Antibody Fv variants against the regulatory protein ArsR

The target was ArsR, a regulatory protein from a family of bacterial metal-sensing repressors. The site consisted of helical surface, neighbouring loops and a little strand, and the binder was an antibody Fv. All structures and outcomes here are computed predictions, not measurements.

Target sequence: MEQVNAILALAALAQSTRLETFRLLVRHEPDGLPAGDIARALAVPHNTMSTHLNILARAGLVSSERRSRLIVYRADVSRLRDLTLFLVQDCCGGNADLCAPLVEALNPCRSSEKVAP

Starting design: VH: QVQLVQSGAEVKKPGASVKVSCKAFGYTFTSHFMHWVRQAPGQGLEWVGWIWPVDGITRYAQKFQGRVTMTRDTSISTAYMELSRLRSDDTAVYYCARDGSSDVGALDSWGQGTMVTVSS VL: DIQMTQSPSSVSASVGDRVTIACQASQYIDNYLNWYQQRPGKAPQLLIYAADDLESGVPSRFSGSGSGTDFTLTINSLQPEDFATYYCQQDDTGLVTFGGGTKLEIK

Folding the sequences together gives this model.
Amino acid sequence: MEQVNAILALAALAQSTRLETFRLLVRHEPDGLPAGDIARALAVPHNTMSTHLNILARAGLVSSERRSRLIVYRADVSRLRDLTLFLVQDCCGGNADLCAPLVEALNPCRSSEKVAP
Amino acid sequence: QVQLVQSGAEVKKPGASVKVSCKAFGYTFTSHFMHWVRQAPGQGLEWVGWIWPVDGITRYAQKFQGRVTMTRDTSISTAYMELSRLRSDDTAVYYCARDGSSDVGALDSWGQGTMVTVSS
Amino acid sequence: DIQMTQSPSSVSASVGDRVTIACQASQYIDNYLNWYQQRPGKAPQLLIYAADDLESGVPSRFSGSGSGTDFTLTINSLQPEDFATYYCQQDDTGLVTFGGGTKLEIK
Repeated sequence: MEQVNAILALAALAQSTRLETFRLLVRHEPDGLPAGDIARALAVPHNTMSTHLNILARAGLVSSERRSRLIVYRADVSRLRDLTLFLVQDCCGGNADLCAPLVEALNPCRSSEKVAP
Repeated sequence: QVQLVQSGAEVKKPGASVKVSCKAFGYTFTSHFMHWVRQAPGQGLEWVGWIWPVDGITRYAQKFQGRVTMTRDTSISTAYMELSRLRSDDTAVYYCARDGSSDVGALDSWGQGTMVTVSS
Repeated sequence: DIQMTQSPSSVSASVGDRVTIACQASQYIDNYLNWYQQRPGKAPQLLIYAADDLESGVPSRFSGSGSGTDFTLTINSLQPEDFATYYCQQDDTGLVTFGGGTKLEIK
């Protein structure tokens, strides 16, 4: 991941509605949600929600597909993975003891889903 | 075929509470918002609120905030509306209605209605 | 909160007539406007969603138009079963409001 793309992704998440949208879409994998459902759930006007979804999409954090008459949005988890790797890549190359606790903490999906859900 | 079946008519005294149920058939209950809409005799439609069954998130009209609670039981595809501290002007038919279009909030299926009468 | 103003509140018409019902939102709602028909003693039924899309099974004599704040329901060549009350409805930020209704009566 290039630095300019990492900055774009971080800037897209640095707003409360966009952060909540991304987390909501992660919870609704693999089905995704229509923009109207997201707007309703977050109590946001439809045109404001559309603007936020465009910002997230341009950052590669969400994708959309047409299902019949609806546009359905999904979180792009691979973009989140790439961003996370970008943030920690130099740490692993220079000091494994520093990164090991972080890498262990970043595996909640396999352990936490089996234990916590 | 989508069907919403509501609980039977209720007669209540002022100050009491009522809980109306709405059982959903023919679709994935958790995929659609469920609305409650009431209609006093000879009057228009009045939105009470909605519940999103997947997360249990609710939104209520300001008029009912503090007196209404909407819940659901996803294991039996049933939504509930409870209205407390009843007054005579709460006498109405209460409808549940499914949000069929997630983009525009269109209520494409309605229950048969539940008459709630509040009298001394 | 968005207020929905319907006009007229009632209209008398004959079978075969063309009727137009107006609905105005107090602020911009794009095309997030729906229309319902309610026959006496019955639950409302969706006619039109997203301002101009006909719900499945609704006769083509019904049509909707408008966007933004001004919306119109038109019924061409009225039939006896069309004598009912009509409501517009919007959904902004998950806060739903209905218009006051338009009662369509036989002349």

Residues are numbered sequentially along each chain, not by an antibody scheme. In the starting model, VH CDR-H2 lay against target L24, H28, L33, A41 and A43. Target R40 was flanked by VH F33 and W50 and formed salt bridges with VH D99 and VL D91, while the VL loops covered target P45 and H46. Each trial was made on the best design so far, called the baseline, and compared with it.

1. The first mutation was VH S101->Y in CDR-H3, where the serine only grazed target R69. The modelled interface improved, and this variant became the baseline. The tyrosine made little more contact, but VH D103 traded a hydrogen bond to the backbone of target G36 for a salt bridge with R69. The benefit was probably indirect, with the larger side chain shifting how the loop sat.

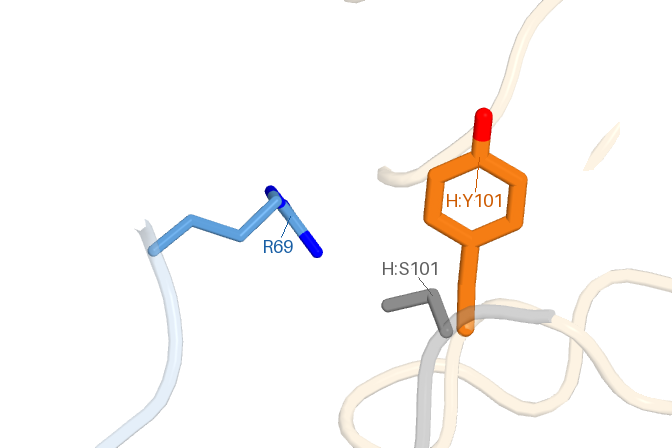
VH S101->Y beside target R69, with the old side chain gray, the new one orange and the target's residues blue. The close-ups each come from a single predicted structure, whose polar contacts are dashed; a bond that most other predictions lack is treated as absent in the text.

2. VH W52->A replaced a CDR-H2 tryptophan that rested against target L24, H28, L33 and A41. The modelled interface deteriorated sharply, so the tryptophan stayed. The variant could not be placed reliably on the target. A methyl group cannot cover the largely nonpolar patch spanned by an indole ring, which suggests that W52 served as an anchor.

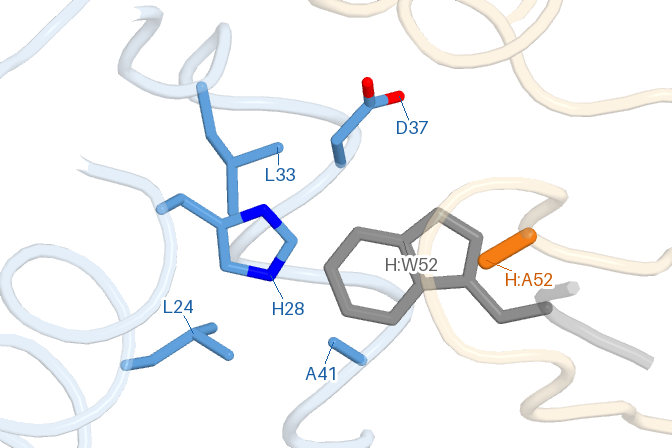
VH W52->A with target L24, H28, L33, D37 and A41.

3. This trial combined VH D103->W in CDR-H3 with VL Y49->D in the framework. The aspartate had paired with target R69 and touched L70, and the tyrosine had leaned on R69. Together the mutations caused a large deterioration in the modelled interface, and neither was kept. No dependable pose emerged. Replacing both partners of R69, one with a bulky uncharged ring, may have been too disruptive, but the blame cannot be divided.

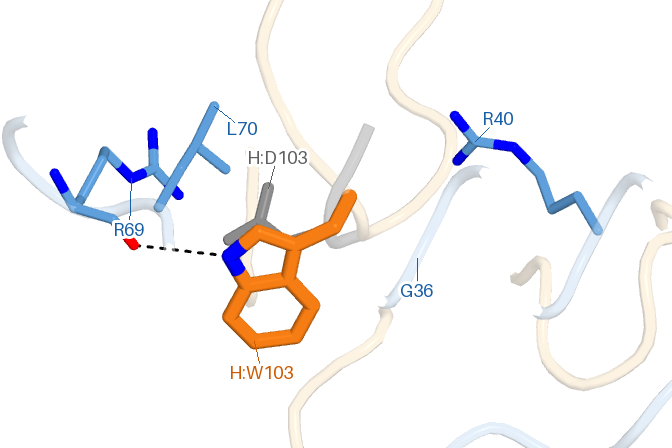
VH D103->W with target G36, R40, R69 and L70.

4. VH S102->D altered a CDR-H3 serine that made a backbone hydrogen bond with target R40. The modelled interface deteriorated and the baseline stood. The aspartate kept that bond and packed against target P34 and D37, while VL Y49 lost its contact with target R69. Repulsion between the new carboxylate and nearby D37 is the likely cost.

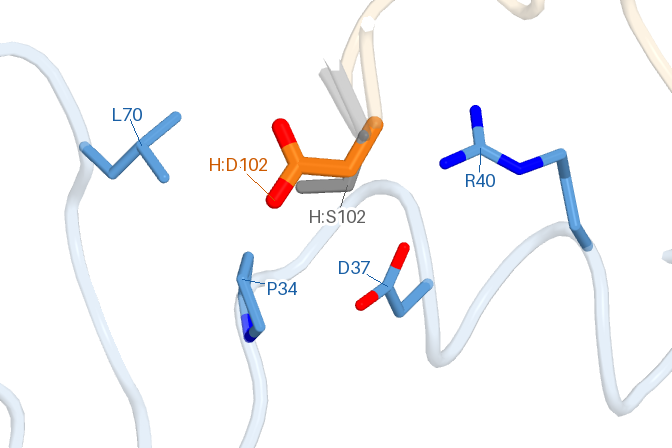
VH S102->D with target P34, D37, R40 and L70.

5. VH Y101->Q exchanged the tyrosine that lightly touched target R69. With glutamine the modelled interface deteriorated, so Y101 was retained. The glutamine brushed target D37 and L70, and VH F33 gained contact with target A41, but VH D103 left R69 and returned to the backbone of target G36. This reversed the switch seen in trial 1, supporting the idea that tyrosine helped by favoring its neighbour's salt bridge.

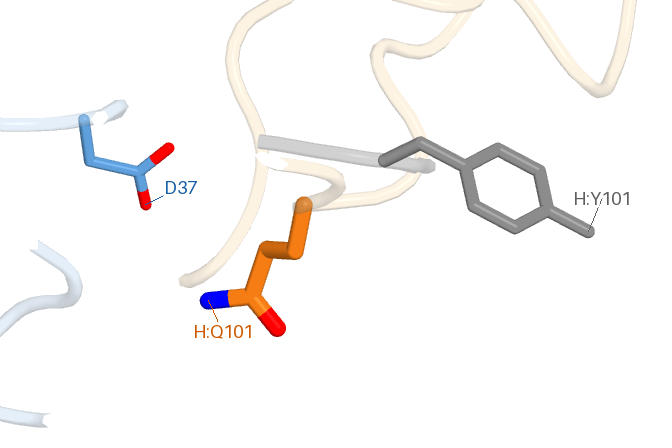
VH Y101->Q near target D37, with the old binder laid onto the new pose.

6. In CDR-H2, VH D55->E lengthened an acid that formed a salt bridge with target R27. The modelled interface improved, and the mutation was carried forward. The glutamate held the bridge, hydrogen-bonded to target H28 and packed against L24, while VH I57 settled onto target A41. The extra methylene presumably let the same charge reach more of this helical surface.

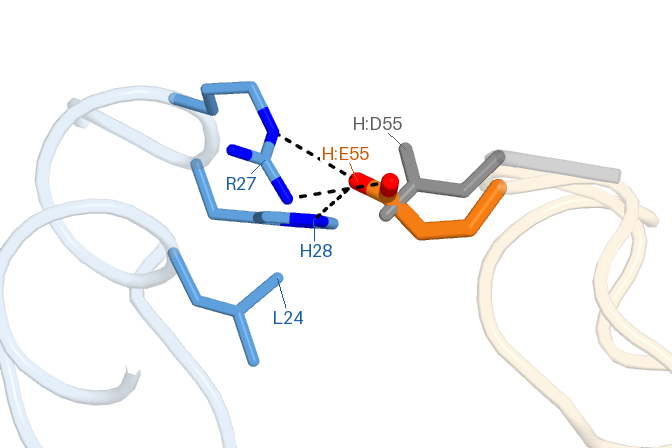
VH D55->E with target L24, R27 and H28.

7. VH V104->Y enlarged a CDR-H3 valine that had only glancing contact with target R40 and R69. The result was a deterioration of the modelled interface, and valine remained. The tyrosine scarcely reached R40. Meanwhile R69 lost both its salt bridge with VH D103, which turned back to target G36, and its packing with VL Y49. The added bulk seems to have disturbed the loop without supplying a useful contact.

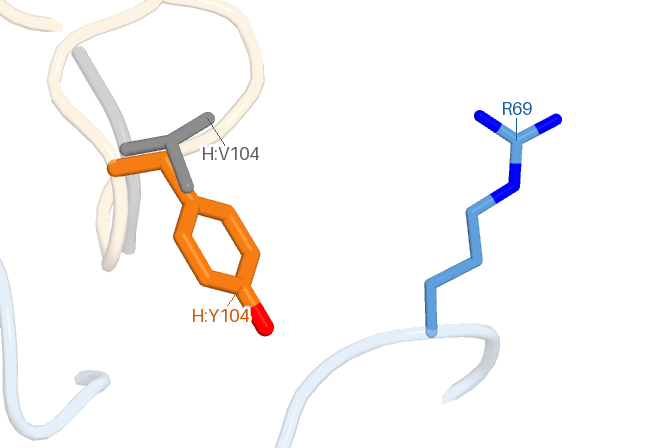
VH V104->Y near target R69.

8. VH S102->D was next made on the baseline carrying VH E55, where the serine touched target P34 and made its backbone hydrogen bond with R40. Here the modelled interface deteriorated severely, and the mutation was dropped. The aspartate kept the bond and lay against target P34, D37 and L70, while VH I57 came away from target A41. An acid close to D37 had now been unfavorable in two backgrounds, strengthening the case for charge repulsion.

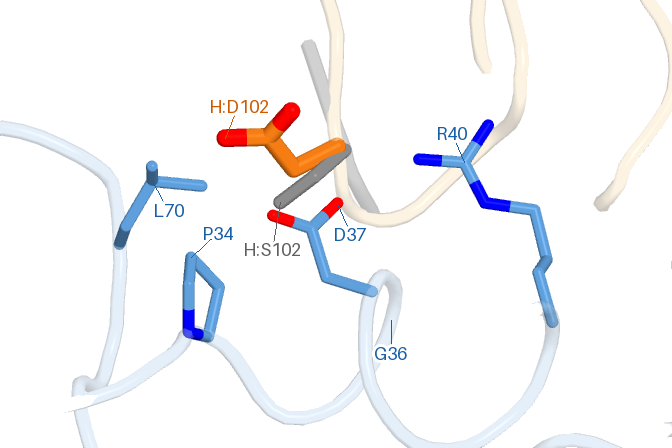
VH S102->D with target P34, G36, D37, R40 and L70.

9. VH D99->I in CDR-H3 was paired with VL V96->A in CDR-L3. The aspartate had formed a salt bridge with target R40, whereas the valine had no consistent target contact. The modelled interface improved, and both mutations entered the baseline. The isoleucine packed against R40, and the alanine made no lasting contact. VH W50 gained target A41, and VH S102 gained a hydrogen bond to target D37 and packing against L70. With VL D91 still balancing its charge, R40 may have been better served by a nonpolar neighbour, although neither mutation was tested alone.

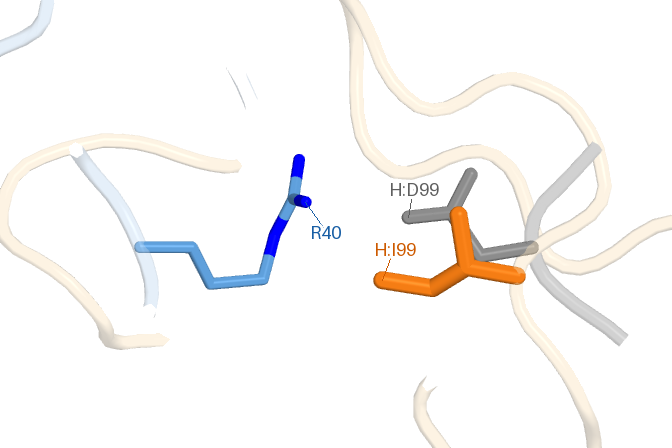
VH D99->I beside target R40.

10. VL Y49->L replaced the framework tyrosine that lay against target R69. The modelled interface was essentially unchanged, and the baseline kept its tyrosine. Leucine only skimmed R69, while VL D30 picked up a hydrogen bond to target N47. Either the aromatic contact contributed little, or the new bond made up for it.

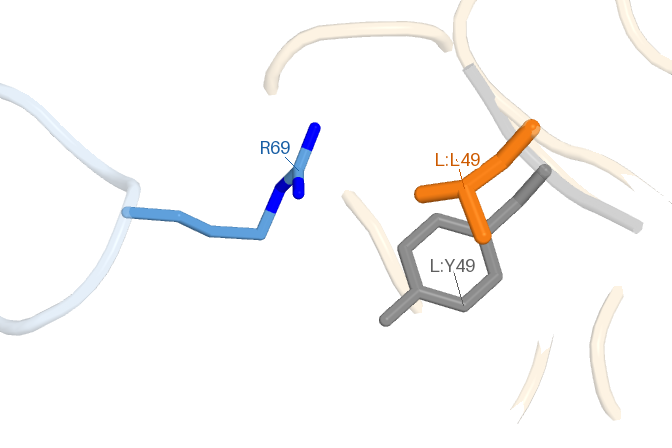
VL Y49->L beside target R69.

11. At VH R59->L in CDR-H2, the original arginine had packed against target A43. The modelled interface held about level, so the mutation was not adopted. Leucine made only marginal contact with A43. Neither the positive charge nor close packing at this position appeared to matter much.

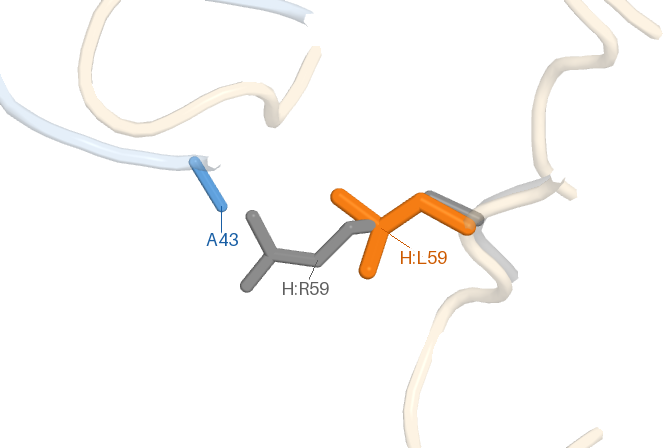
VH R59->L beside target A43.

12. VL T93->G removed a CDR-L3 side chain that rested on target P45. This made no appreciable difference to the modelled interface, and threonine stayed. The glycine sat loosely by target A43, V44 and P45, suggesting that the threonine's packing on this loop was a minor contribution.

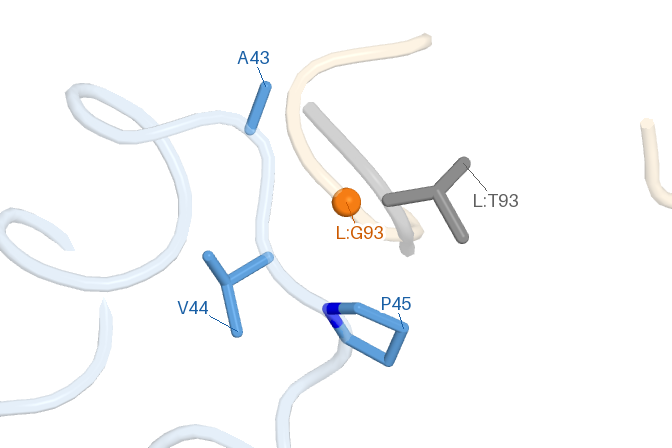
VL T93->G with target A43, V44 and P45.

13. VH S102->F replaced a serine that by now touched target P34 and L70, hydrogen-bonded to D37 and made the backbone bond with R40. The modelled interface stayed much the same, as did the choice of baseline. Phenylalanine preserved the backbone bond and packed against P34, D37 and L70, perhaps offsetting the lost hydrogen bond to D37. Since so large a ring was tolerated, aspartate's trouble here was more likely charge than size.

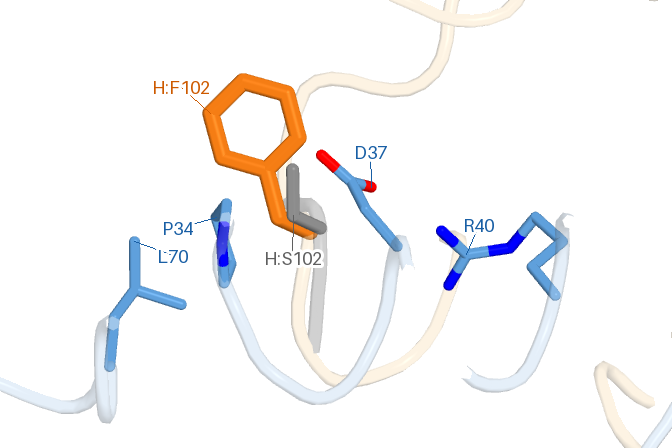
VH S102->F with target P34, D37, R40 and L70.

14. This trial joined VH D103->G with VL Y32->E in CDR-L1. The aspartate had packed against target R69 and L70 and formed the salt bridge with R69, while the tyrosine had lain on target H46. The modelled interface deteriorated, and the pair was set aside. The glutamate still packed against H46 and added a hydrogen bond, but the glycine merely grazed target G36 and L70. VH S102 lost its hydrogen bond to target D37 and its contact with L70, and VH W50 lost target A41. A loosened CDR-H3 is a plausible explanation, though the mutations were not separated.

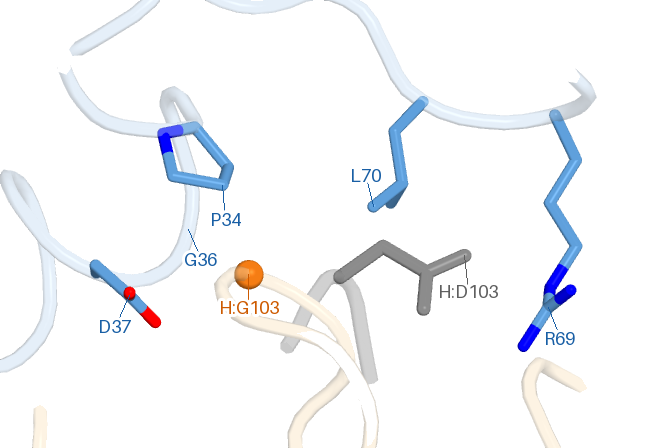
VH D103->G with target P34, G36, D37, R69 and L70.

The best design overall was that of trial 9, carrying VH D55->E, D99->I and S101->Y together with VL V96->A. Its interface was predicted with confidence and was greatly improved over that of the starting model.

Final design: VH: QVQLVQSGAEVKKPGASVKVSCKAFGYTFTSHFMHWVRQAPGQGLEWVGWIWPVEGITRYAQKFQGRVTMTRDTSISTAYMELSRLRSDDTAVYYCARIGYSDVGALDSWGQGTMVTVSS VL: DIQMTQSPSSVSASVGDRVTIACQASQYIDNYLNWYQQRPGKAPQLLIYAADDLESGVPSRFSGSGSGTDFTLTINSLQPEDFATYYCQQDDTGLATFGGGTKLEIK

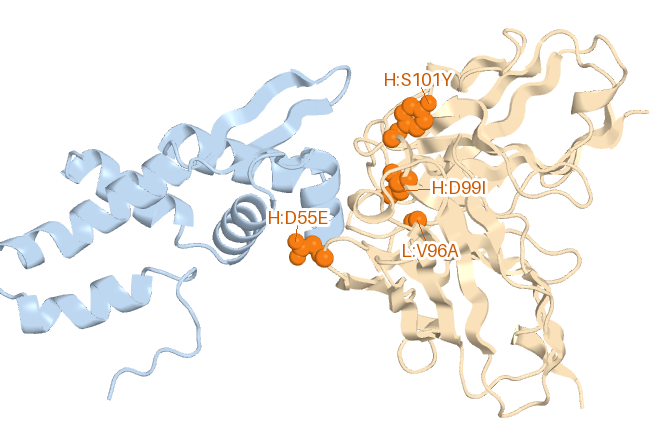
The whole final complex, with the target pale blue, the binder pale orange and the side chains that differ from the start as orange spheres.

Against this site, the predictions favor a large aromatic at VH 52 to cover target L24, H28, L33 and A41, and glutamate over aspartate at VH 55 to reach both R27 and H28. Around target R40 they favor packing from VH F33, W50 and I99 with a countercharge from VL D91, bearing in mind that I99 was only tested alongside VL A96. Target R69 appears to want an acid at VH 103, helped by tyrosine at VH 101. In the final model VL D53 also paired with R69, and VL Y32, D91 and D92 held target H46, though their individual contributions were not isolated.

VH 59 and VL 49 tolerated leucine, VL 93 glycine and VH 102 phenylalanine, all without gain. The predictions argue against truncating VH W52, placing an acid at VH 102 next to target D37, putting a bulky ring at VH 104, or making other CDR-H3 changes that cost VH D103 its salt bridge with target R69.